Designing a minibinder against a putative SnoaL-like enzyme

An arginine on a loop is the most distinctive residue of this site, a positive charge on a surface otherwise rich in proline, glycine and small aliphatic side chains. It belongs to a putative SnoaL-like aldol condensation-catalyzing enzyme from Actinomycetes, of which the sequence here may be a single domain. The structures and binding effects described below are all computed predictions, and none was measured.

Target: MTSNPPTEKNRQLVLEAVSRFGAGDIAGFTELLGENFVSHNPRVAHDPTAQSGRQAFAEYLSGPGSAHLRDATVTAEHLLADGDLVAVHTHVATPQGDLATVDLFRIDSDLIIEHWDVVQPVPAEILHPHGMF

Starting binder, 86 residues: SGFPMSPANEDFYDRLYDAAVRVLDELEERGIEDEEDRRDLALLERLRDRLEAAESEEDFSEIAEDLVADPPSGEYGREEFLLAFV

Computed backbone of the complex, before any changes:
Amino acid sequence: MTSNPPTEKNRQLVLEAVSRFGAGDIAGFTELLGENFVSHNPRVAHDPTAQSGRQAFAEYLSGPGSAHLRDATVTAEHLLADGDLVAVHTHVATPQGDLATVDLFRIDSDLIIEHWDVVQPVPAEILHPHGMF
Amino acid sequence: SGFPMSPANEDFYDRLYDAAVRVLDELEERGIEDEEDRRDLALLERLRDRLEAAESEEDFSEIAEDLVADPPSGEYGREEFLLAFV
């Protein structure tokens, strides 16, 4: 074991979150978010005067804008954890095509309290044999 | 859209509609050359017509789920709709 206990605990929390998400357990995934969770994903609508960030994200995951994710196969390819941040490089295989994502999570008190992502389609042609993962 | 929706659904509707128009324009510009193109043309025309005729968020959700289940076969169309989701 080469990481300190708080960083390893954060790593395991995010691995659990990815596992629940990949299994389609949105309610279970949402339980790992702090009530005032903030997502920086530009597609997640949130009026903080009307609802909590956790609720807004759960509504996004249940809405039509995330429909492509419900039948997706989610594989965490690389994971980095340092301090209160965990970054996960993920292969998301959907019926519409594959995505390469990086999701950054901030942890506080054993809950995910903040999230950023970048999302790139995996193109049909990759100009080398190495792939994107 | 022609009906009230949440901001998130309105944003997604616009992206989906714009993607449909772009793929239809590409097919028109390039021309219909095979069965894949004919299938995609029919699918995209139907998608656009259904989006225009939708009267509720439930109608829209059905359309989005149908597209997930039966996306365009052509490479340009598949990529455009994947981008509309992200």

In the starting model, the arginine, R43, formed a salt bridge with D11 on the binder's first helix and a backbone hydrogen bond with the binder's C-terminal V86. The first and third binder helices met around target P64, while the fourth lay along target P95 to L99 and reached P121 and A124. A script chose the edits, and each round was compared with the current lead, initially this starting design.

Round 1 tried L83M, on the binder's fourth helix, where leucine rested against target P121. The predicted stability of the complex was essentially unchanged, and the edit was not kept. Methionine met the same proline, and its flexible, nonpolar chain probably covered the ring about as well.

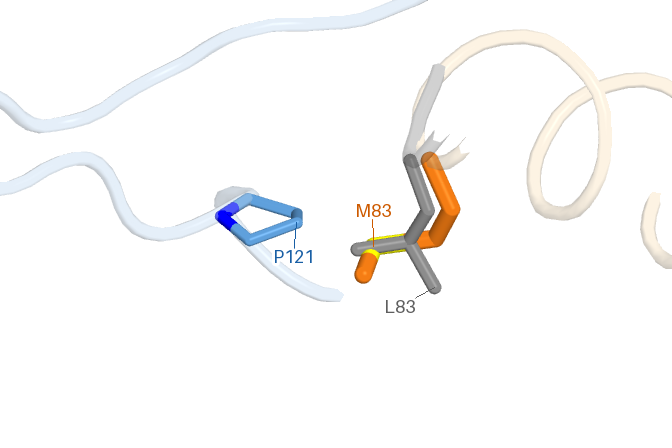
L83M beside target P121, with the old side chain in gray, the new one in orange and the target in blue, as in all the close-ups. The close-ups each come from a single predicted structure, whose polar contacts are dashed; the description keeps to bonds found in a majority of the models.

Round 2 made P72V in the loop after the binder's third helix, where the proline had no consistent contact with the target. This edit was predicted to stabilize the complex, and the variant became the current lead. Valine made no lasting contact either, but other residues shifted. Binder A64 now met target P64, binder F85 met target Q96, and binder V68 exchanged its packing and backbone hydrogen bond with target Q96 for a contact with P95. Removing the proline's backbone constraint may have let the neighboring helices settle differently.

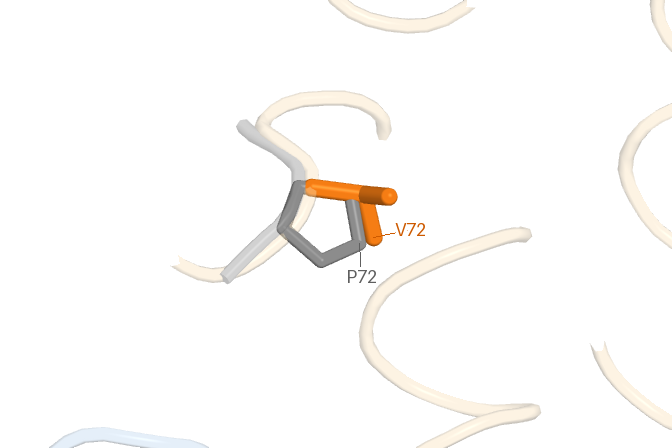
P72V, with no target residue near enough to be drawn.

In round 3, V68A shortened a side chain on the binder's third helix that lay against target A67, H68 and P95. The model predicted a less stable complex, so valine stayed. Alanine retained only A67, although binder P71 picked up target P95 and Q96. In this setting, the new loop contacts apparently did not repay the packing lost with valine's methyl groups.

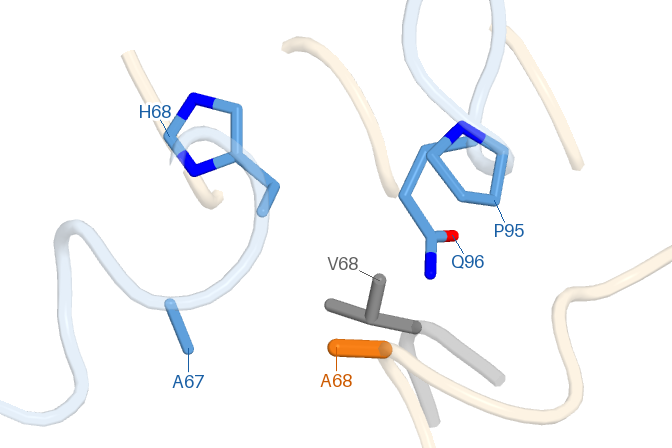
V68A with target A67, H68, P95 and Q96.

Round 4 turned to the binder's first helix with F12D, replacing a ring that covered target P64 and G65. A large destabilization was predicted, and the edit was dropped. The variant could not be placed reliably on the target. Proline and glycine offer a carboxylate little in return for the water it must shed, which is a likely explanation.

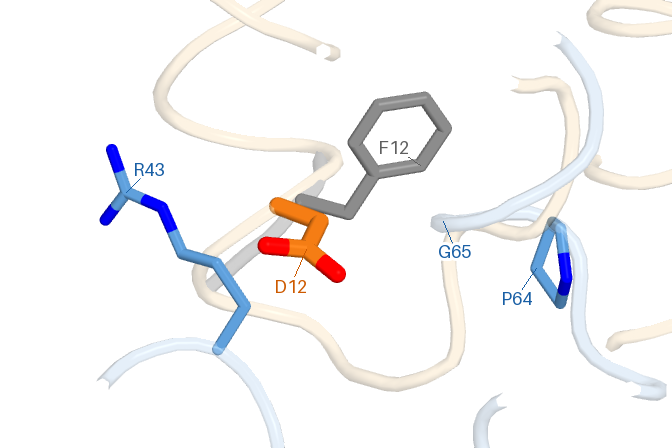
F12D laid onto the earlier design's pose, with target R43, P64 and G65.

Round 5 tested L83V at the binder leucine that touched target P121. It was predicted to destabilize the complex severely and was discarded. No dependable binding arrangement emerged. Since methionine had been tolerated, nonpolar character alone seemed insufficient here: valine may be too short to reach the proline, and its branching next to the backbone is less comfortable in a helix.

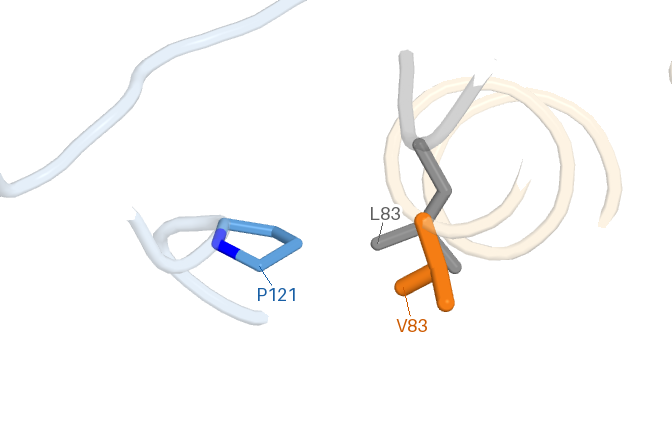
L83V with target P121.

F12E, in round 6, again replaced the binder phenylalanine over target P64 and G65. Predicted stability fell sharply, leaving the current lead in place. The binder's position was again uncertain. Glutamate reaches farther than aspartate, so the shared outcome suggested that the trouble lay in putting a charge on this patch, even with target R43 in the neighborhood.

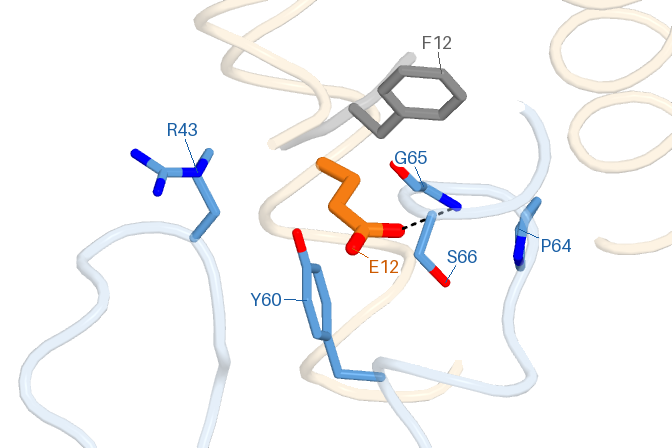
F12E with target R43, Y60, P64, G65 and S66.

Round 7 brought V86K to the binder's C-terminus, where valine nestled against target L99 and V119 and made the backbone hydrogen bond with R43. The complex was predicted to be far less stable, and the edit was set aside. There was no trustworthy model of its contacts. Lysine would presumably bring an ammonium group to a greasy strand surface, and near a positively charged arginine as well.

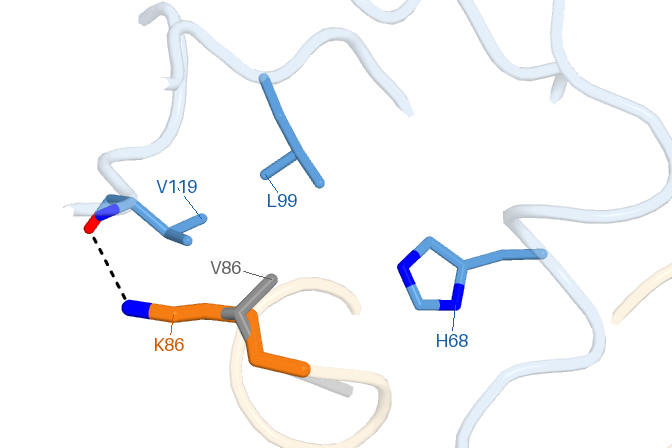
V86K with target H68, L99 and V119.

Round 8 introduced E65M on the binder's third helix, at a glutamate that only grazed target R70. The prediction was for destabilization, and glutamate was retained. The variant's placement was too doubtful to read contacts from. So marginal a contact does not readily explain the result, though charge attraction to R70 can act without close packing, and methionine would forfeit it.

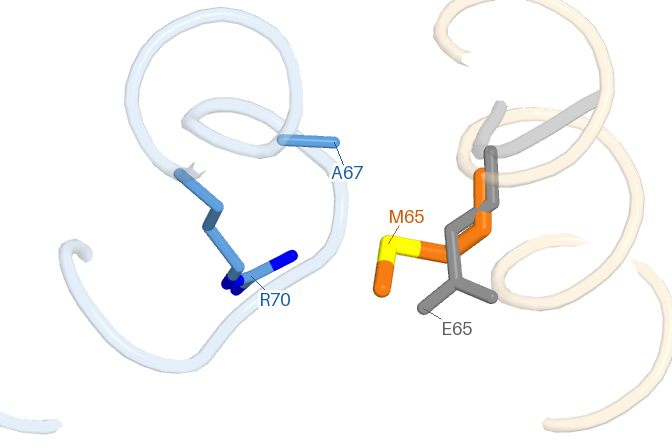
E65M with target A67 and R70.

In round 9 the edit was L82K, at a leucine on the binder's fourth helix that lay across target Q96, G97, L99 and P121. It was predicted to destabilize the complex and went no further. The model did not settle on a convincing way of binding. Lysine's methylenes can supply some nonpolar surface, but a thin chain with a charged tip is probably a poor substitute for leucine on this broad patch.

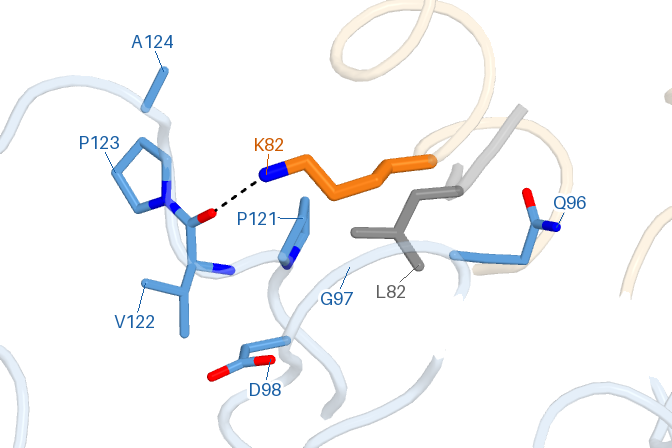
L82K with target Q96, G97, D98, P121, V122, P123 and A124.

Round 10 tried V86D, returning to the binder valine that touched target L99 and V119 and bonded through the backbone with R43. A major loss of stability was predicted, so the current lead stood. This variant also lacked a reliable docked structure. With both signs of charge faring badly, the loss of nonpolar packing looked like a better explanation than repulsion from the arginine alone.

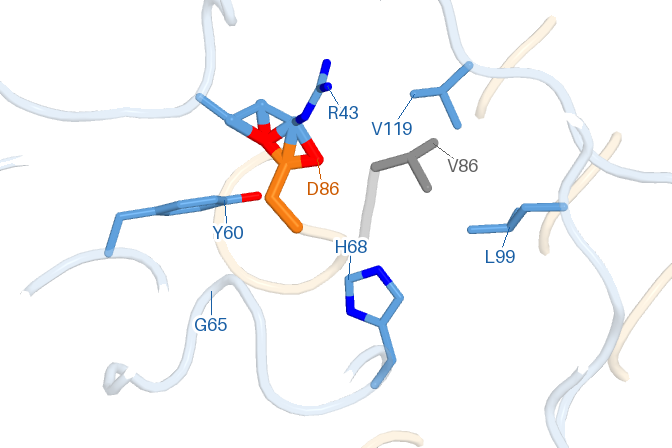
V86D with target R43, Y60, G65, H68, L99 and V119.

Round 11 examined R78L on the binder's fourth helix, where arginine donated a hydrogen bond to the backbone of target P95. The edit was predicted to destabilize the complex greatly and was rejected. Where the variant would sit remained unclear. Leucine has no side-chain donor for the proline's carbonyl, so it plausibly removed a directional anchor that held this helix in register.

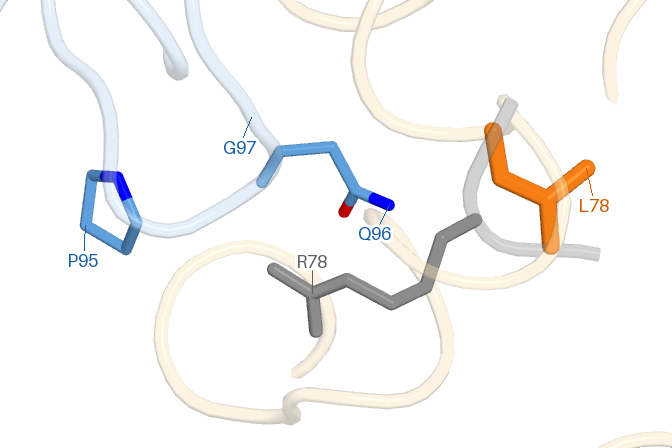
R78L laid onto the earlier design's pose, with target P95, Q96 and G97.

For round 12, A64Y replaced the small residue on the binder's third helix that touched target P64. The computed complex was much less stable, and alanine stayed. No credible binding geometry was found. An alanine in contact implies that the helix already runs close to the target, and there was probably no room for a tyrosine ring.

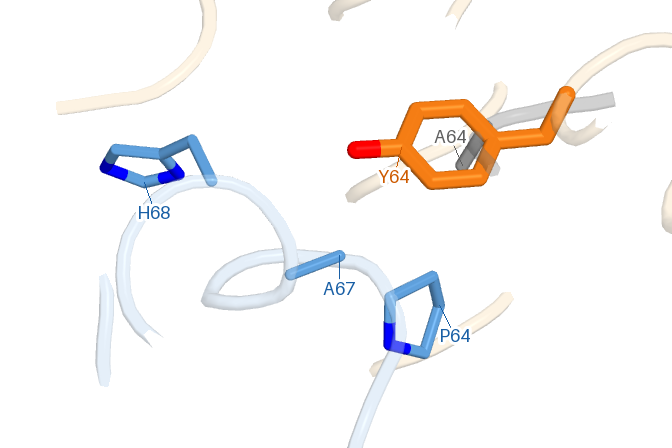
Binder A64Y with target P64, A67 and H68.

Round 13 made F12L, another substitution for the binder ring lying on target P64 and G65. Stabilization of the complex was predicted, and this variant, carrying P72V+F12L, became the current lead. Leucine kept P64 and gave up G65. Binder S61 gained a contact with target P64, while those between binder A64 and target P64 and between binder F85 and target Q96 disappeared. Taken with the acidic variants, this suggested that the position needed a nonpolar group but not an aromatic one, and that a smaller one might seat the helices better around the proline.

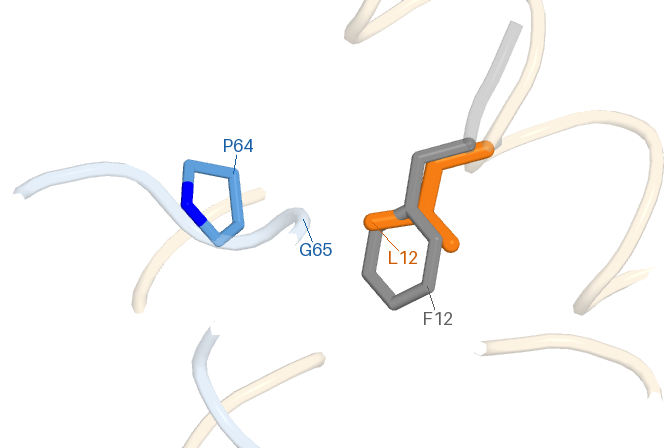
F12L with target P64 and G65.

Round 14 repeated V68A on the new background, where the binder valine touched target A67 and H68. This time the edit was predicted to stabilize the complex substantially, and it joined P72V+F12L in the current lead. Alanine again kept only A67, while binder E65 gained a contact with target A67 and binder P71 with target P95. The two backgrounds differed only by F12L, so the value of alanine evidently depended on that residue. Valine was no longer touching P95 and may have had less to lose, and trimming both side chains may have allowed the third helix a closer fit.

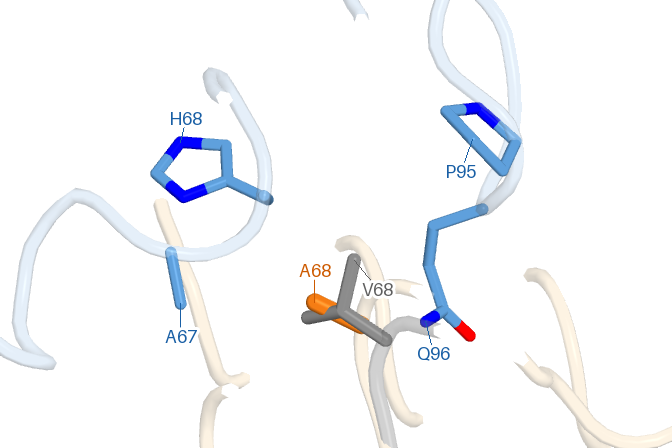
V68A on the F12L background, with target A67, H68, P95 and Q96.

In round 15, E75K reversed a charge on the binder's fourth helix, where glutamate leaned on target A124. A less stable complex was predicted, and the edit was not carried forward. Lysine found no consistent partner, and binder L82 lost its contact with target P121. Alanine has no side-chain charge to repel, so the cost may have come from a shift in how the helix lay.

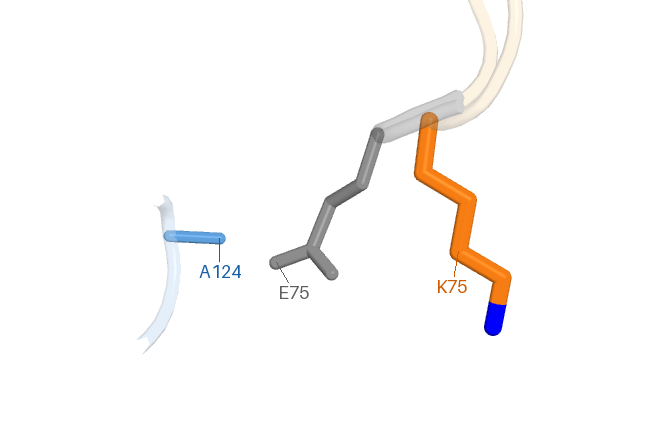
E75K with target A124.

Round 16 tested F81I on the same binder helix, at a ring that just brushed target Q96. It was predicted to leave stability about where it was, and the current lead kept phenylalanine. Isoleucine made fuller contact with Q96 and binder F85 reached target A67, but binder L82 came away from target P121. The gains and the loss seem to have cancelled.

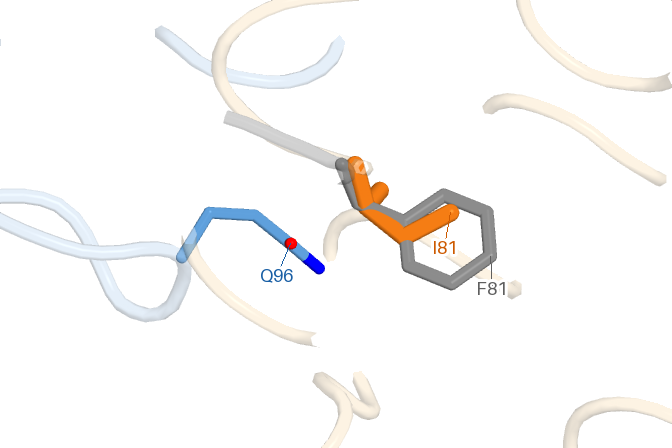
F81I with target Q96.

V86Q, in round 17, put a neutral amide in place of the binder valine that met target L99, V119 and, through the backbone, R43. The model predicted strong destabilization, and valine stayed. Glutamine preserved those contacts and added a hydrogen bond to target H68, which binder A68 now touched too. However, binder E65 lost target A67 and binder L82 lost target Q96. The new bond probably could not pay for burying a polar group and disturbing the packing elsewhere. Together with lysine and aspartate, this pointed to a preference for a compact nonpolar side chain.

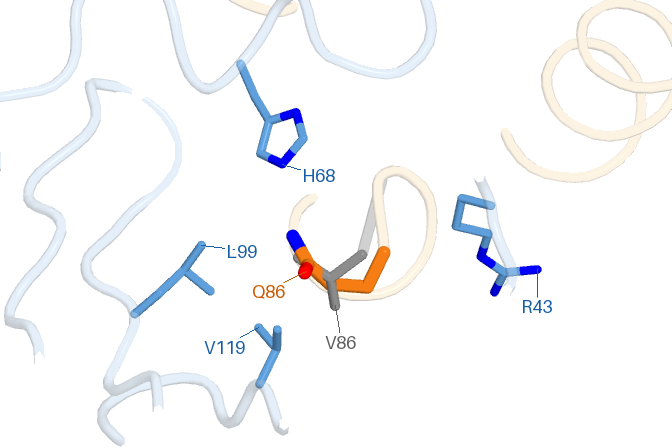
V86Q with target R43, H68, L99 and V119.

Round 18 made R38E on the binder's second helix, where arginine had no regular contact with the target. Predicted stability hardly moved, and the edit was not adopted. Glutamate stayed clear of the target too, which probably explains why a full charge reversal mattered so little.

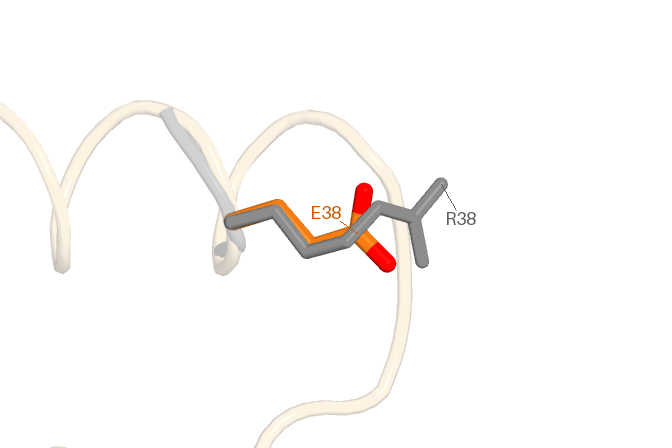
R38E, with no target residue close enough to be shown.

Round 19 tried R15K on the binder's first helix, where arginine lay against target R43 despite their like charges. The edit was predicted to destabilize the complex, so arginine was retained. Lysine remained near R43 but lost the packing. Flat guanidinium groups with their spread-out charge can stack on each other, and lysine likely kept the repulsion without that compensation.

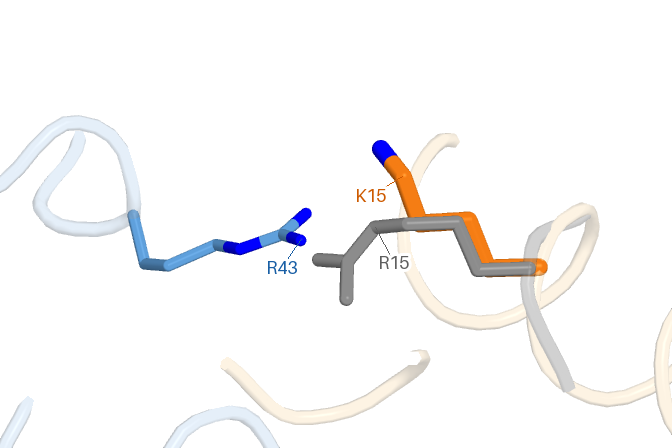
R15K with target R43.

The best design overall was therefore the one from round 14, P72V+F12L+V68A. It was predicted to form a far more stable complex than the starting binder, and its interface was modelled with confidence. In that model, binder E65 formed a salt bridge with target R70, binder P71 rested on target P95 and Q96, and binder A64 was back against target P64.

Final binder: SGFPMSPANEDLYDRLYDAAVRVLDELEERGIEDEEDRRDLALLERLRDRLEAAESEEDFSEIAEDLAADPVSGEYGREEFLLAFV

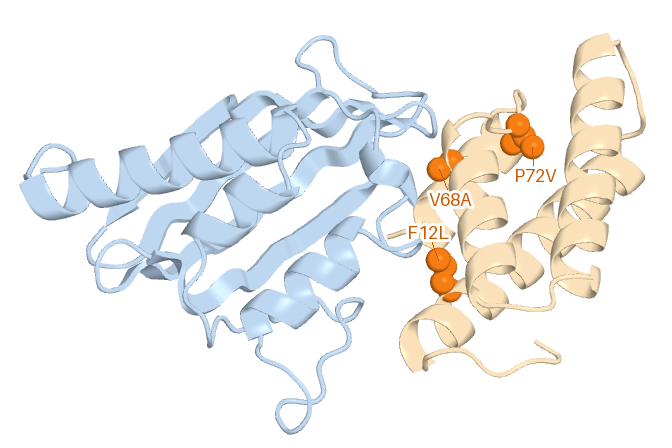
The whole final complex, with the target in pale blue, the binder in pale orange and the side chains that differ from the start as orange spheres.

The predictions favor a binder that covers two largely nonpolar patches on this target. Around target P64 and A67, they favor leucine at binder position 12, alanine at 64 and, once that leucine is present, alanine at 68, with valine preferred to proline in the nearby loop at 72. Over target L99, V119 and P121, they favor leucine at binder position 82, a side chain with the reach of leucine or methionine at 83, and a compact valine at 86.

Around these patches, the predictions favor keeping binder R78 for the backbone of target P95, R15 against target R43, E65 near target R70 and E75 beside target A124. The salt bridge from binder D11 to target R43 was present in both the starting and final models but was never tested. The changes to avoid are acidic residues at binder position 12, lysine at 82, charged or polar side chains at 86, a bulky ring at 64 and a short branched residue at 83.